The target is the putative catalytic core domain of a MazG NTP pyrophosphohydrolase from Clostridium. Its site is a helical surface that runs from a pair of arginines, past glutamates and small residues, to a largely nonpolar patch.

Target sequence: MISKEKQTEICKKAINTFGERRQVIKVCEELGELQTALCKFTLDNIHNVEEEIADVEIMLSQLRLMTELFDIKVIDEIKEEKLKRLEGVVW

Starting binder, a 91-residue minibinder: GANISLDEFGERIRQRFIELLEKEDLEEYEKRALLAQFTGSIMQGKVYNRNDPEFMAFLKDASEEEIQARVDDIASRGLRMLLVQILGIPQ

Predicted structure:
């Protein structure tokens, strides 16, 4: 398994190679592909959901590395707030 | 009447979108993002109103020419929207 440190290095290299704008647009591509895969899962069982989840997870990691564009402290604060609300709904 | 299924109608819209997209002066990664997003919208049934009885009657009763005109309208408006929303290209 590739270490978390190596994964970060690879993602930073991708951002530096292609540029932030291109990688943000690629997130749009991967989100569309995951949406299609999920629809296939609910309709006919032939799907590649696991592949598209992996693609989206890698792209979300890249967004978090674009710290000049996106504030990761704000992302994490909002996520914690939403998880606490979810905890109250499910328990 | 054409009596076309929702699945076939959606696929015709997707194919027309590809034709229109090929004429755009865009990078390949930009075209991929737009196509993936539009495909996801089709899969979710967001490009038509399947709960509208007039639309369902249209799919059953319309001529092939009328079907294709509607396909072209949906695909062209979808492309215009995505050029603005994802790529920031004014329409």
């Amino acid at each position: 398994m590739i270490s978390k440190e190596k994964q970060t290095e690879i993602c930073k290299k991708a951002i530096n190679t292609f540029g932030e704008r291109r990688q943000v647009i690629k997130v749009c591509e991967e989100l569309g592909e995951l949406q299609t895969a999920l629809c296939k899962f609910t309709l006919d069982n032939i799907h590649n959901v696991e592949e598209e989840i992996a693609d989206v997870e890698i792209m979300l990691s890249q967004l978090r590395l674009m710290t000049e564009l996106f504030d990761i402290k704000v992302i994490d604060e909002i996520k914690e707030e939403k998880l606490k609300r979810l905890e109250g709904v499910v328990w | 009447g054409a009596n076309i299924s929702l699945d076939e109608f959606g696929e015709r819209i997707r194919q027309r979108f590809i034709e229109l997209l090929e004429k755009e002066d865009l990078e390949e990664y930009e075209k991929r993002a737009l196509l993936a997003q539009f495909t996801g919208s089709i899969m979710q049934g967001k490009v038509y109103n399947r709960n509208d009885p007039e639309f369902m009657a249209f799919l059953k009763d319309a001529s092939e020419e009328e079907i294709q005109a509607r396909v072209d309208d949906i695909a062209s408006r979808g492309l215009r929207m995505l050029l603005v929303q994802i790529l920031g290209i004014p329409q």

The site extends from the target's R21 to its L43. The starting binder met it mainly with helix 2, helped by I86 and L87 of helix 4. All structures and binding outcomes here were computed rather than measured. Each variant was built on, and compared with, the best design so far, called the working design. Swaps always refer to the binder.

## Variant 1: S41F+M43R

The binder's S41 grazed the target's Q35, and M43 rested on the target's T36 and C39. The pair of swaps was computed to be unfavorable, and no reliable pose emerged. Arginine may have brought charge to a surface better suited to methionine, though the bulky phenylalanine could equally have been responsible.

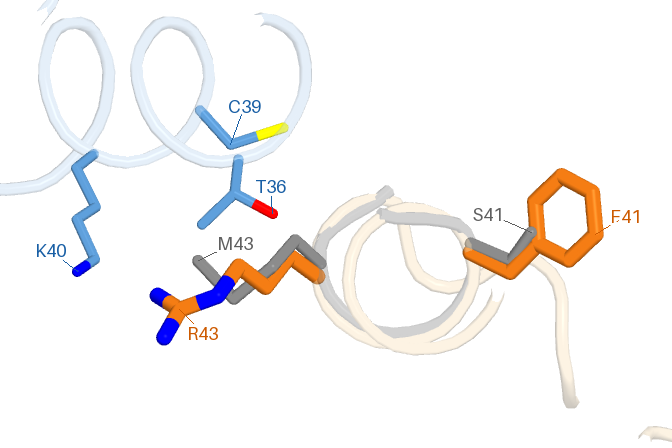
M43R and S41F overlaid on the earlier pose near the target's T36, C39 and K40, with old side chains gray, new ones orange and target residues blue. The close-ups each come from a single predicted structure, whose polar contacts are dashed; the discussion ignores those that don't recur across predictions.

## Variant 2: Y29F+A36R

The binder's Y29 lay against the target's R22 and I25, and A36 against the target's E29 and G32. This variant was much less likely to bind, by the model, which could not place it confidently. Arginine might seem a match for a glutamate, but there was probably little room for it. The missing tyrosine hydroxyl may also have mattered.

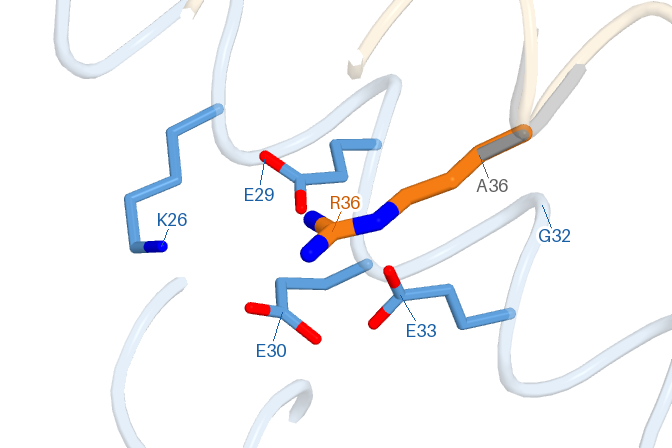
A36R overlaid on the earlier pose, beside the target's E29, G32 and E33.

## Variant 3: A33V+A36V

The binder's A33 touched the target's I25 and E29, one helical turn from A36 on the target's E29 and G32. Two valines were computed to be strongly unfavorable, leaving the pose uncertain. Alanine lets helices approach closely, whereas branched valine takes more space and favors helices less. Either effect could have been at work.

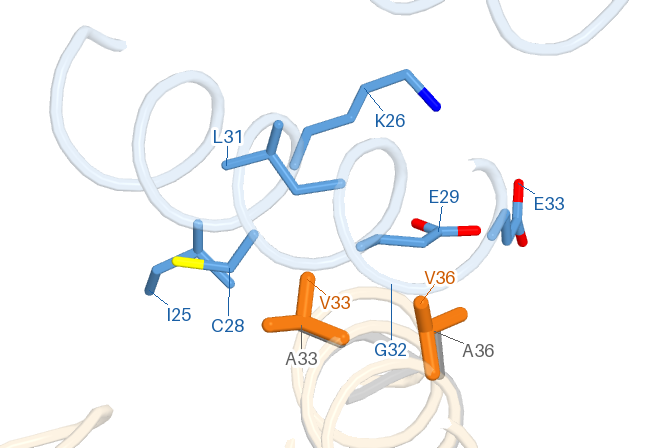
A36V and A33V overlaid on the earlier pose, facing the target's I25, E29 and G32.

## Variant 4: Y29K+R32V

The binder's Y29 covered the target's R22 and I25, while R32 formed a salt bridge with the target's E29 despite lying near the like-charged R22. By the model, binding became far less likely, and no dependable pose was found. Losing both the ring and the salt bridge, while adding lysine near the target's arginines, offered a plausible explanation.

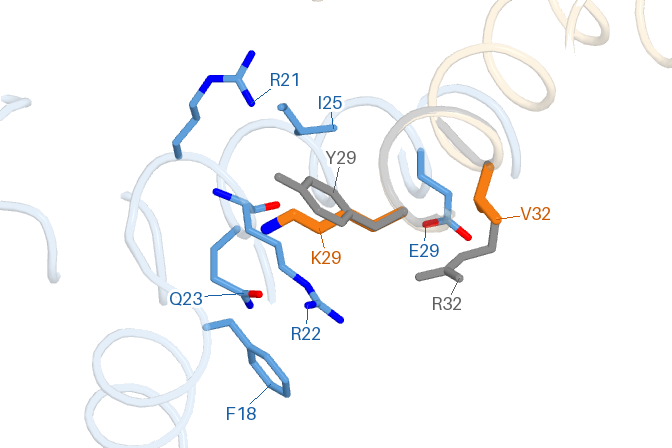
Y29K and R32V overlaid on the earlier pose, near the target's R21, R22, I25 and E29.

## Variant 5: Y29V+A33K

Both of the binder's original residues touched the target's I25, with Y29 also reaching R22 and A33 reaching E29. The combination was computed to be highly unfavorable, with no trustworthy pose. Valine probably could not cover the same surface as tyrosine, and lysine may have been too long for the alanine's space.

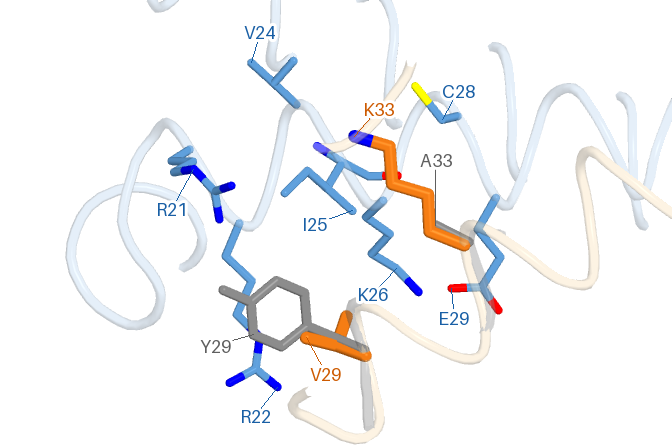
Y29V and A33K overlaid on the earlier pose, by the target's R22, I25 and E29.

## Variant 6: R32H+Q37M

The binder's R32 paired with the target's E29, and Q37 sat against the target's C28, hydrogen bonding to its backbone. The variant was less likely to bind, by the model, and its placement was uncertain. Histidine is short and usually neutral, and methionine has no side-chain donor, so both polar links may have been lost.

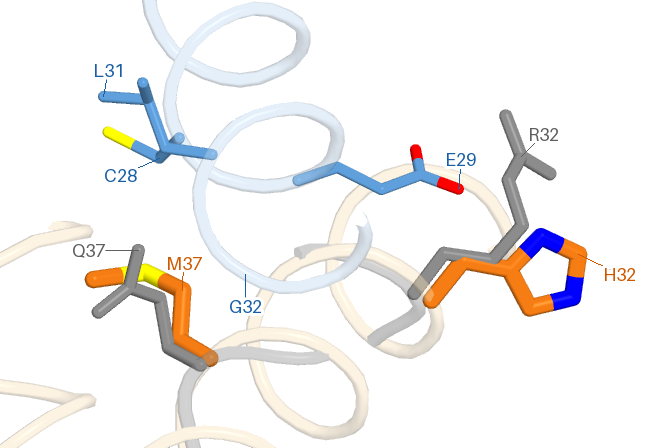
Q37M and R32H, shown with the target's C28, E29, L31 and G32.

## Variant 7: E30R+G40V

The binder's E30 made a salt bridge with the target's R21, and G40 only brushed the target's G32, Q35 and T36. These swaps were computed to be very unfavorable, and the model settled on no firm pose. The charge reversal would be expected to repel R21, while valine may have wedged the helices apart.

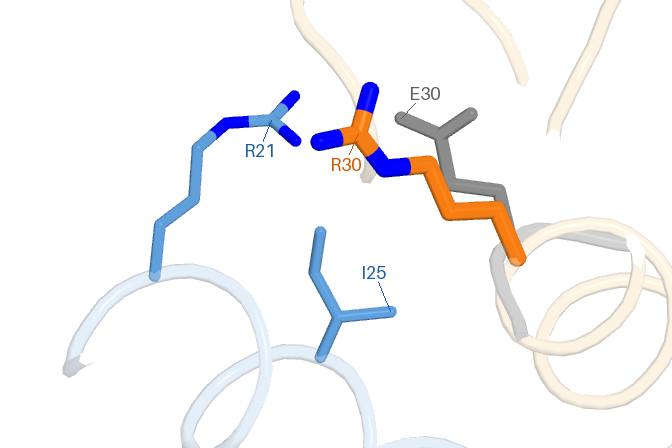
E30R overlaid on the earlier pose, next to the target's R21 and I25.

## Variant 8: Q37N+Q44L

The binder's Q37 hydrogen bonded to the target's C28 backbone, and Q44 both touched and hydrogen bonded to the target's Q35. This variant was far more likely to bind, by the model, and became the working design.

The shorter N37 only skimmed the target's C28, G32 and Q35, while L44 settled onto the target's C39. The binder's V47 now leaned on the target's C39 and T42, and G40 gained a backbone hydrogen bond to the target's T36, although A36 lost touch with the target's G32. Nonpolar packing around C39 probably outweighed the lost glutamine bonds, but neither swap could be credited alone.

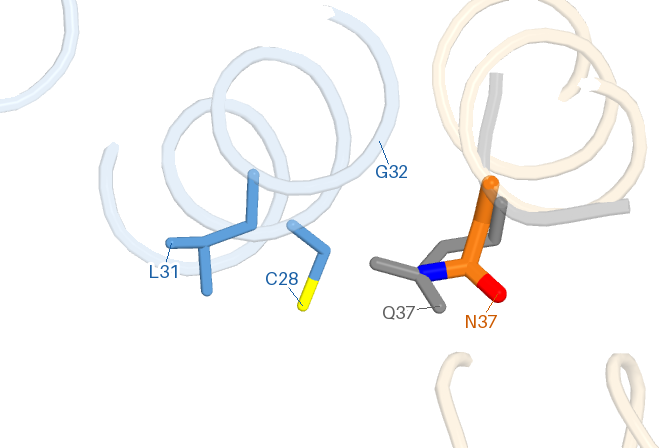
Q37N, shown with the target's C28, L31 and G32.

## Variant 9: D7S+E19Q

The binder's D7 and E19, in helix 1, had no lasting contact with the target. Replacing them was computed to be strongly unfavorable. The new residues also stayed clear, yet the interface shifted. The binder lost hydrogen bonds from Y29 to the target's R21 and from G40 to its T36, along with A33's packing on its I25. Gains included a bond from N37 to the target's C28 backbone. The contacts did not reveal how such remote swaps acted.

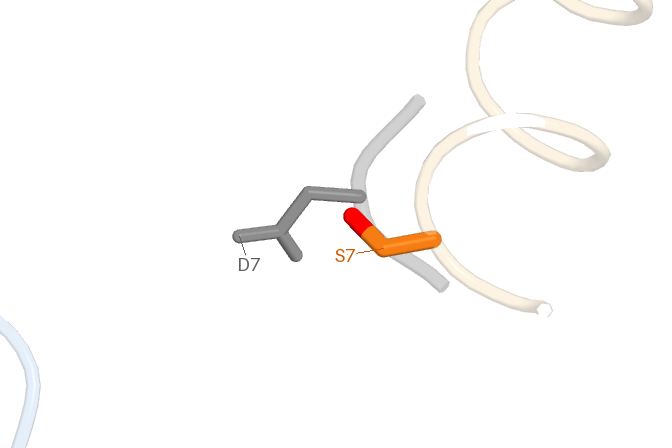
D7S, with no target residue near enough to draw.

## Variant 10: N37G+L44E

The binder's N37 lightly touched the target's C28, G32 and Q35, and L44 rested on the target's C39. By the model, the result was much less likely to bind and lacked a reliable pose. Glutamate would put a charge on the nonpolar patch, and glycine may have loosened helix 2.

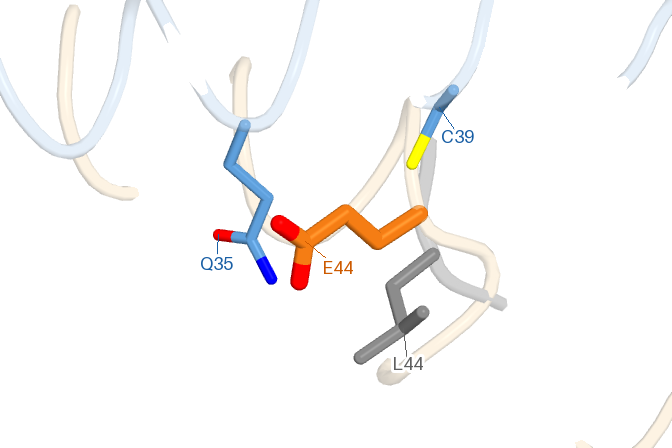
L44E overlaid on the earlier pose, near the target's Q35 and C39.

## Variant 11: Y29M+N37Y

In the working design, Y29 hydrogen bonded to the target's R21 and lay on its R22 and I25, while N37 sat loosely by the target's C28, G32 and Q35. The swaps were computed to be highly unfavorable, and the pose was unresolved. Methionine lacks tyrosine's ring and hydroxyl, and a large ring at position 37 may not have fitted.

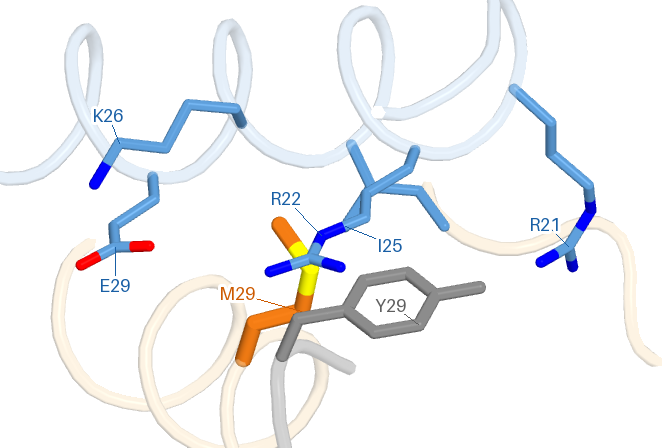
Y29M, shown with the target's R21, R22 and I25.

## Variant 12: A33V+L44F

The binder's A33 nestled against the target's I25 and E29, and L44 against the target's C39. Enlarging both made binding far less likely, by the model. V33 kept the alanine's contacts and added the target's C28, but F44 only grazed the target's Q35 and C39. The binder's Y29 and E30 lost their polar links to the target's R21. The extra bulk probably disturbed how the helix sat.

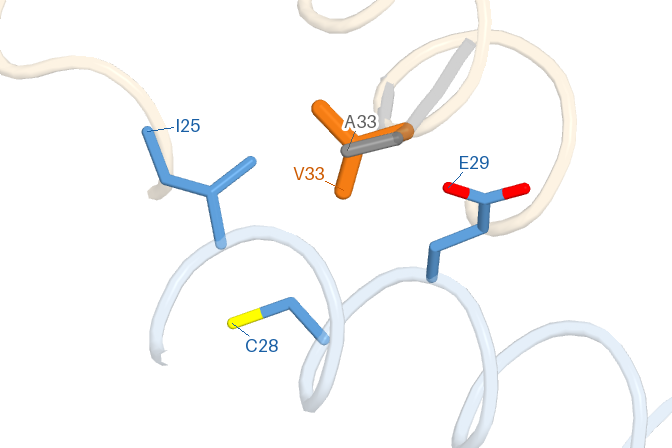
A33V, shown with the target's I25, C28 and E29.

## Variant 13: A33N+G40S

The binder's A33 touched the target's I25 and E29, and G40 made a backbone hydrogen bond to the target's T36. This pair was computed to be very unfavorable, without a dependable pose. Both swaps added polar atoms where the helices ran close, suggesting that even modest growth was hard to accommodate.

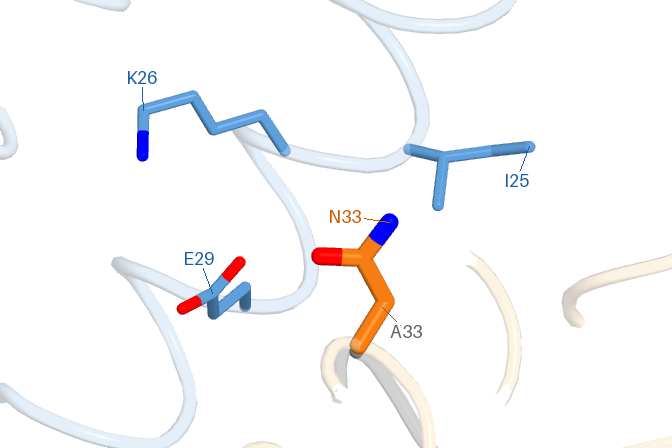
A33N overlaid on the earlier pose, beside the target's I25, K26 and E29.

## Variant 14: E30S+K46Y

The binder's E30 paired with the target's R21, and K46 made only glancing contact with the target's L43. The variant was less likely to bind, by the model. Y46 lay against L43, but S30 merely brushed the target's I25. The target's R21 lost its bond to the binder's Y29 and gained a backbone hydrogen bond with the binder's L87. The new packing apparently did not repay the missing salt bridge.

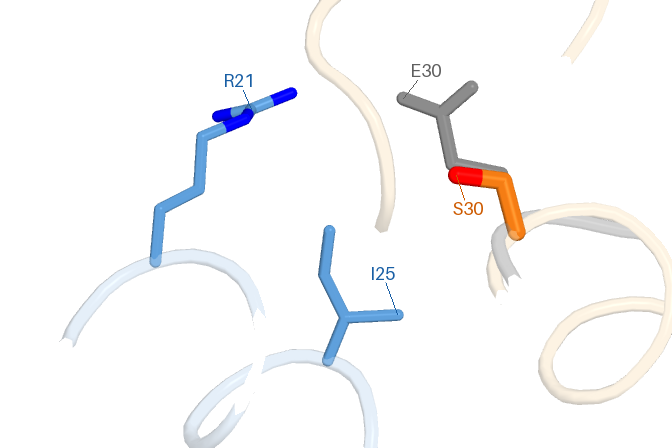
E30S, shown with the target's R21 and I25.

## Variant 15: Y29D+A36S

The binder's Y29 engaged the target's R21, R22 and I25, and A36 touched the target's E29. The change was computed to be unfavorable. D29 formed a salt bridge with the target's R22, and S36 stayed on the target's E29 while hydrogen bonding to its E33. Exposed polar pairs compete with water, so they may have been worth less than the tyrosine's packing.

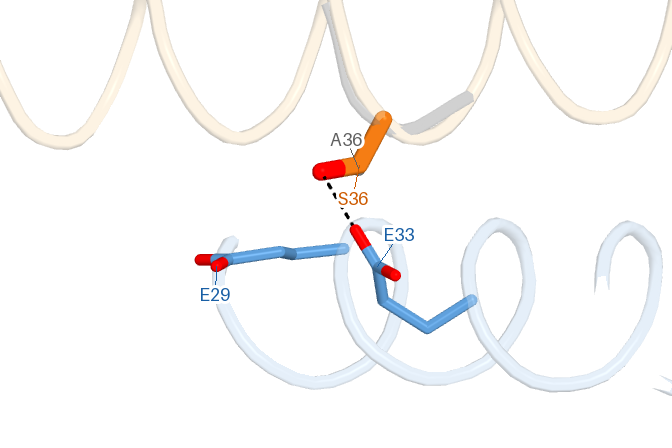
A36S, shown with the target's E29 and E33.

## Variant 16: I13A+R70F

Neither I13, in the binder's helix 1, nor R70, in helix 4, touched the target consistently. By the model, this variant was more likely to bind, and it became the working design. A13 and F70 also stayed off the target, while the binder's N37 gained a hydrogen bond to the target's C28 backbone. That bond had also appeared in unfavorable variants 9 and 12, so it was not a sufficient explanation. An effect on the binder's own fold was possible.

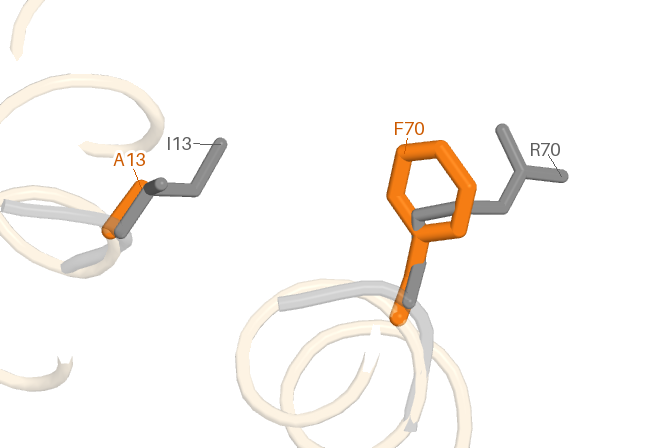
I13A and R70F, with no target residue close enough to show.

## Variant 17: A33N+I86L

The binder's A33 lay on the target's I25 and E29, and I86 on the target's C28. The swaps were computed to be strongly unfavorable, and no reliable pose emerged. Every variant that enlarged position 33 had fared poorly, which pointed toward the asparagine, although leucine's different branching could have contributed.

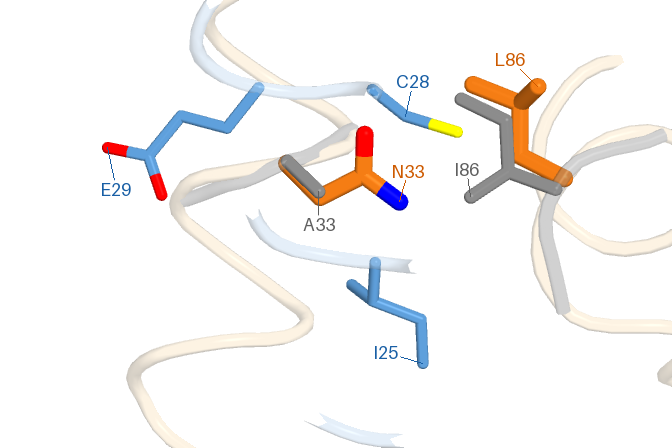
A33N and I86L, shown with the target's I25, C28 and E29.

## The final design and what the target favors

The best design overall was variant 16, carrying I13A+Q37N+Q44L+R70F. It was far more likely to bind than the start, by the model, and its interface was confidently predicted.

Final sequence: GANISLDEFGERARQRFIELLEKEDLEEYEKRALLANFTGSIMLGKVYNRNDPEFMAFLKDASEEEIQAFVDDIASRGLRMLLVQILGIPQ

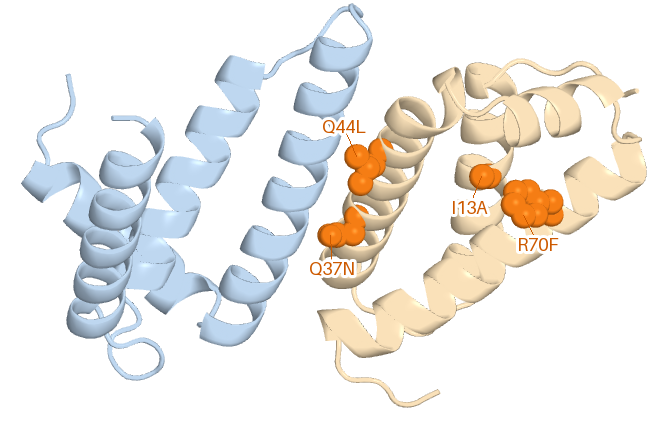
The final complex, with the target pale blue, the binder pale orange and the side chains that differ from the start as orange spheres.

Swaps were always made in pairs, so preferences at single positions remained inferences. At the charged end of the site, the predictions favored a binder with tyrosine at 29 over the target's R22 and I25, an acid at 30 for the target's R21, and arginine at 32 for the target's E29.

In the middle, they favored very small residues, the binder's A33, A36 and G40, with a short polar N37 reaching the target's C28 backbone. From helix 4, the binder's I86 and L87 covered the target's C28 and I25.

At the far end, they favored flexible or medium-sized nonpolar side chains. The binder's M43, L44 and V47 gathered around the target's C39, with V47 also reaching the target's T42 and L43, and the binder's R50 lying on L43.

The predictions argued against added bulk at binder positions 33, 36 and 40, charge at 43 or 44, an aromatic ring at 37 or 44, and giving up the tyrosine or either salt bridge. Swaps away from the interface could not be assumed neutral, since they moved predicted binding in both directions.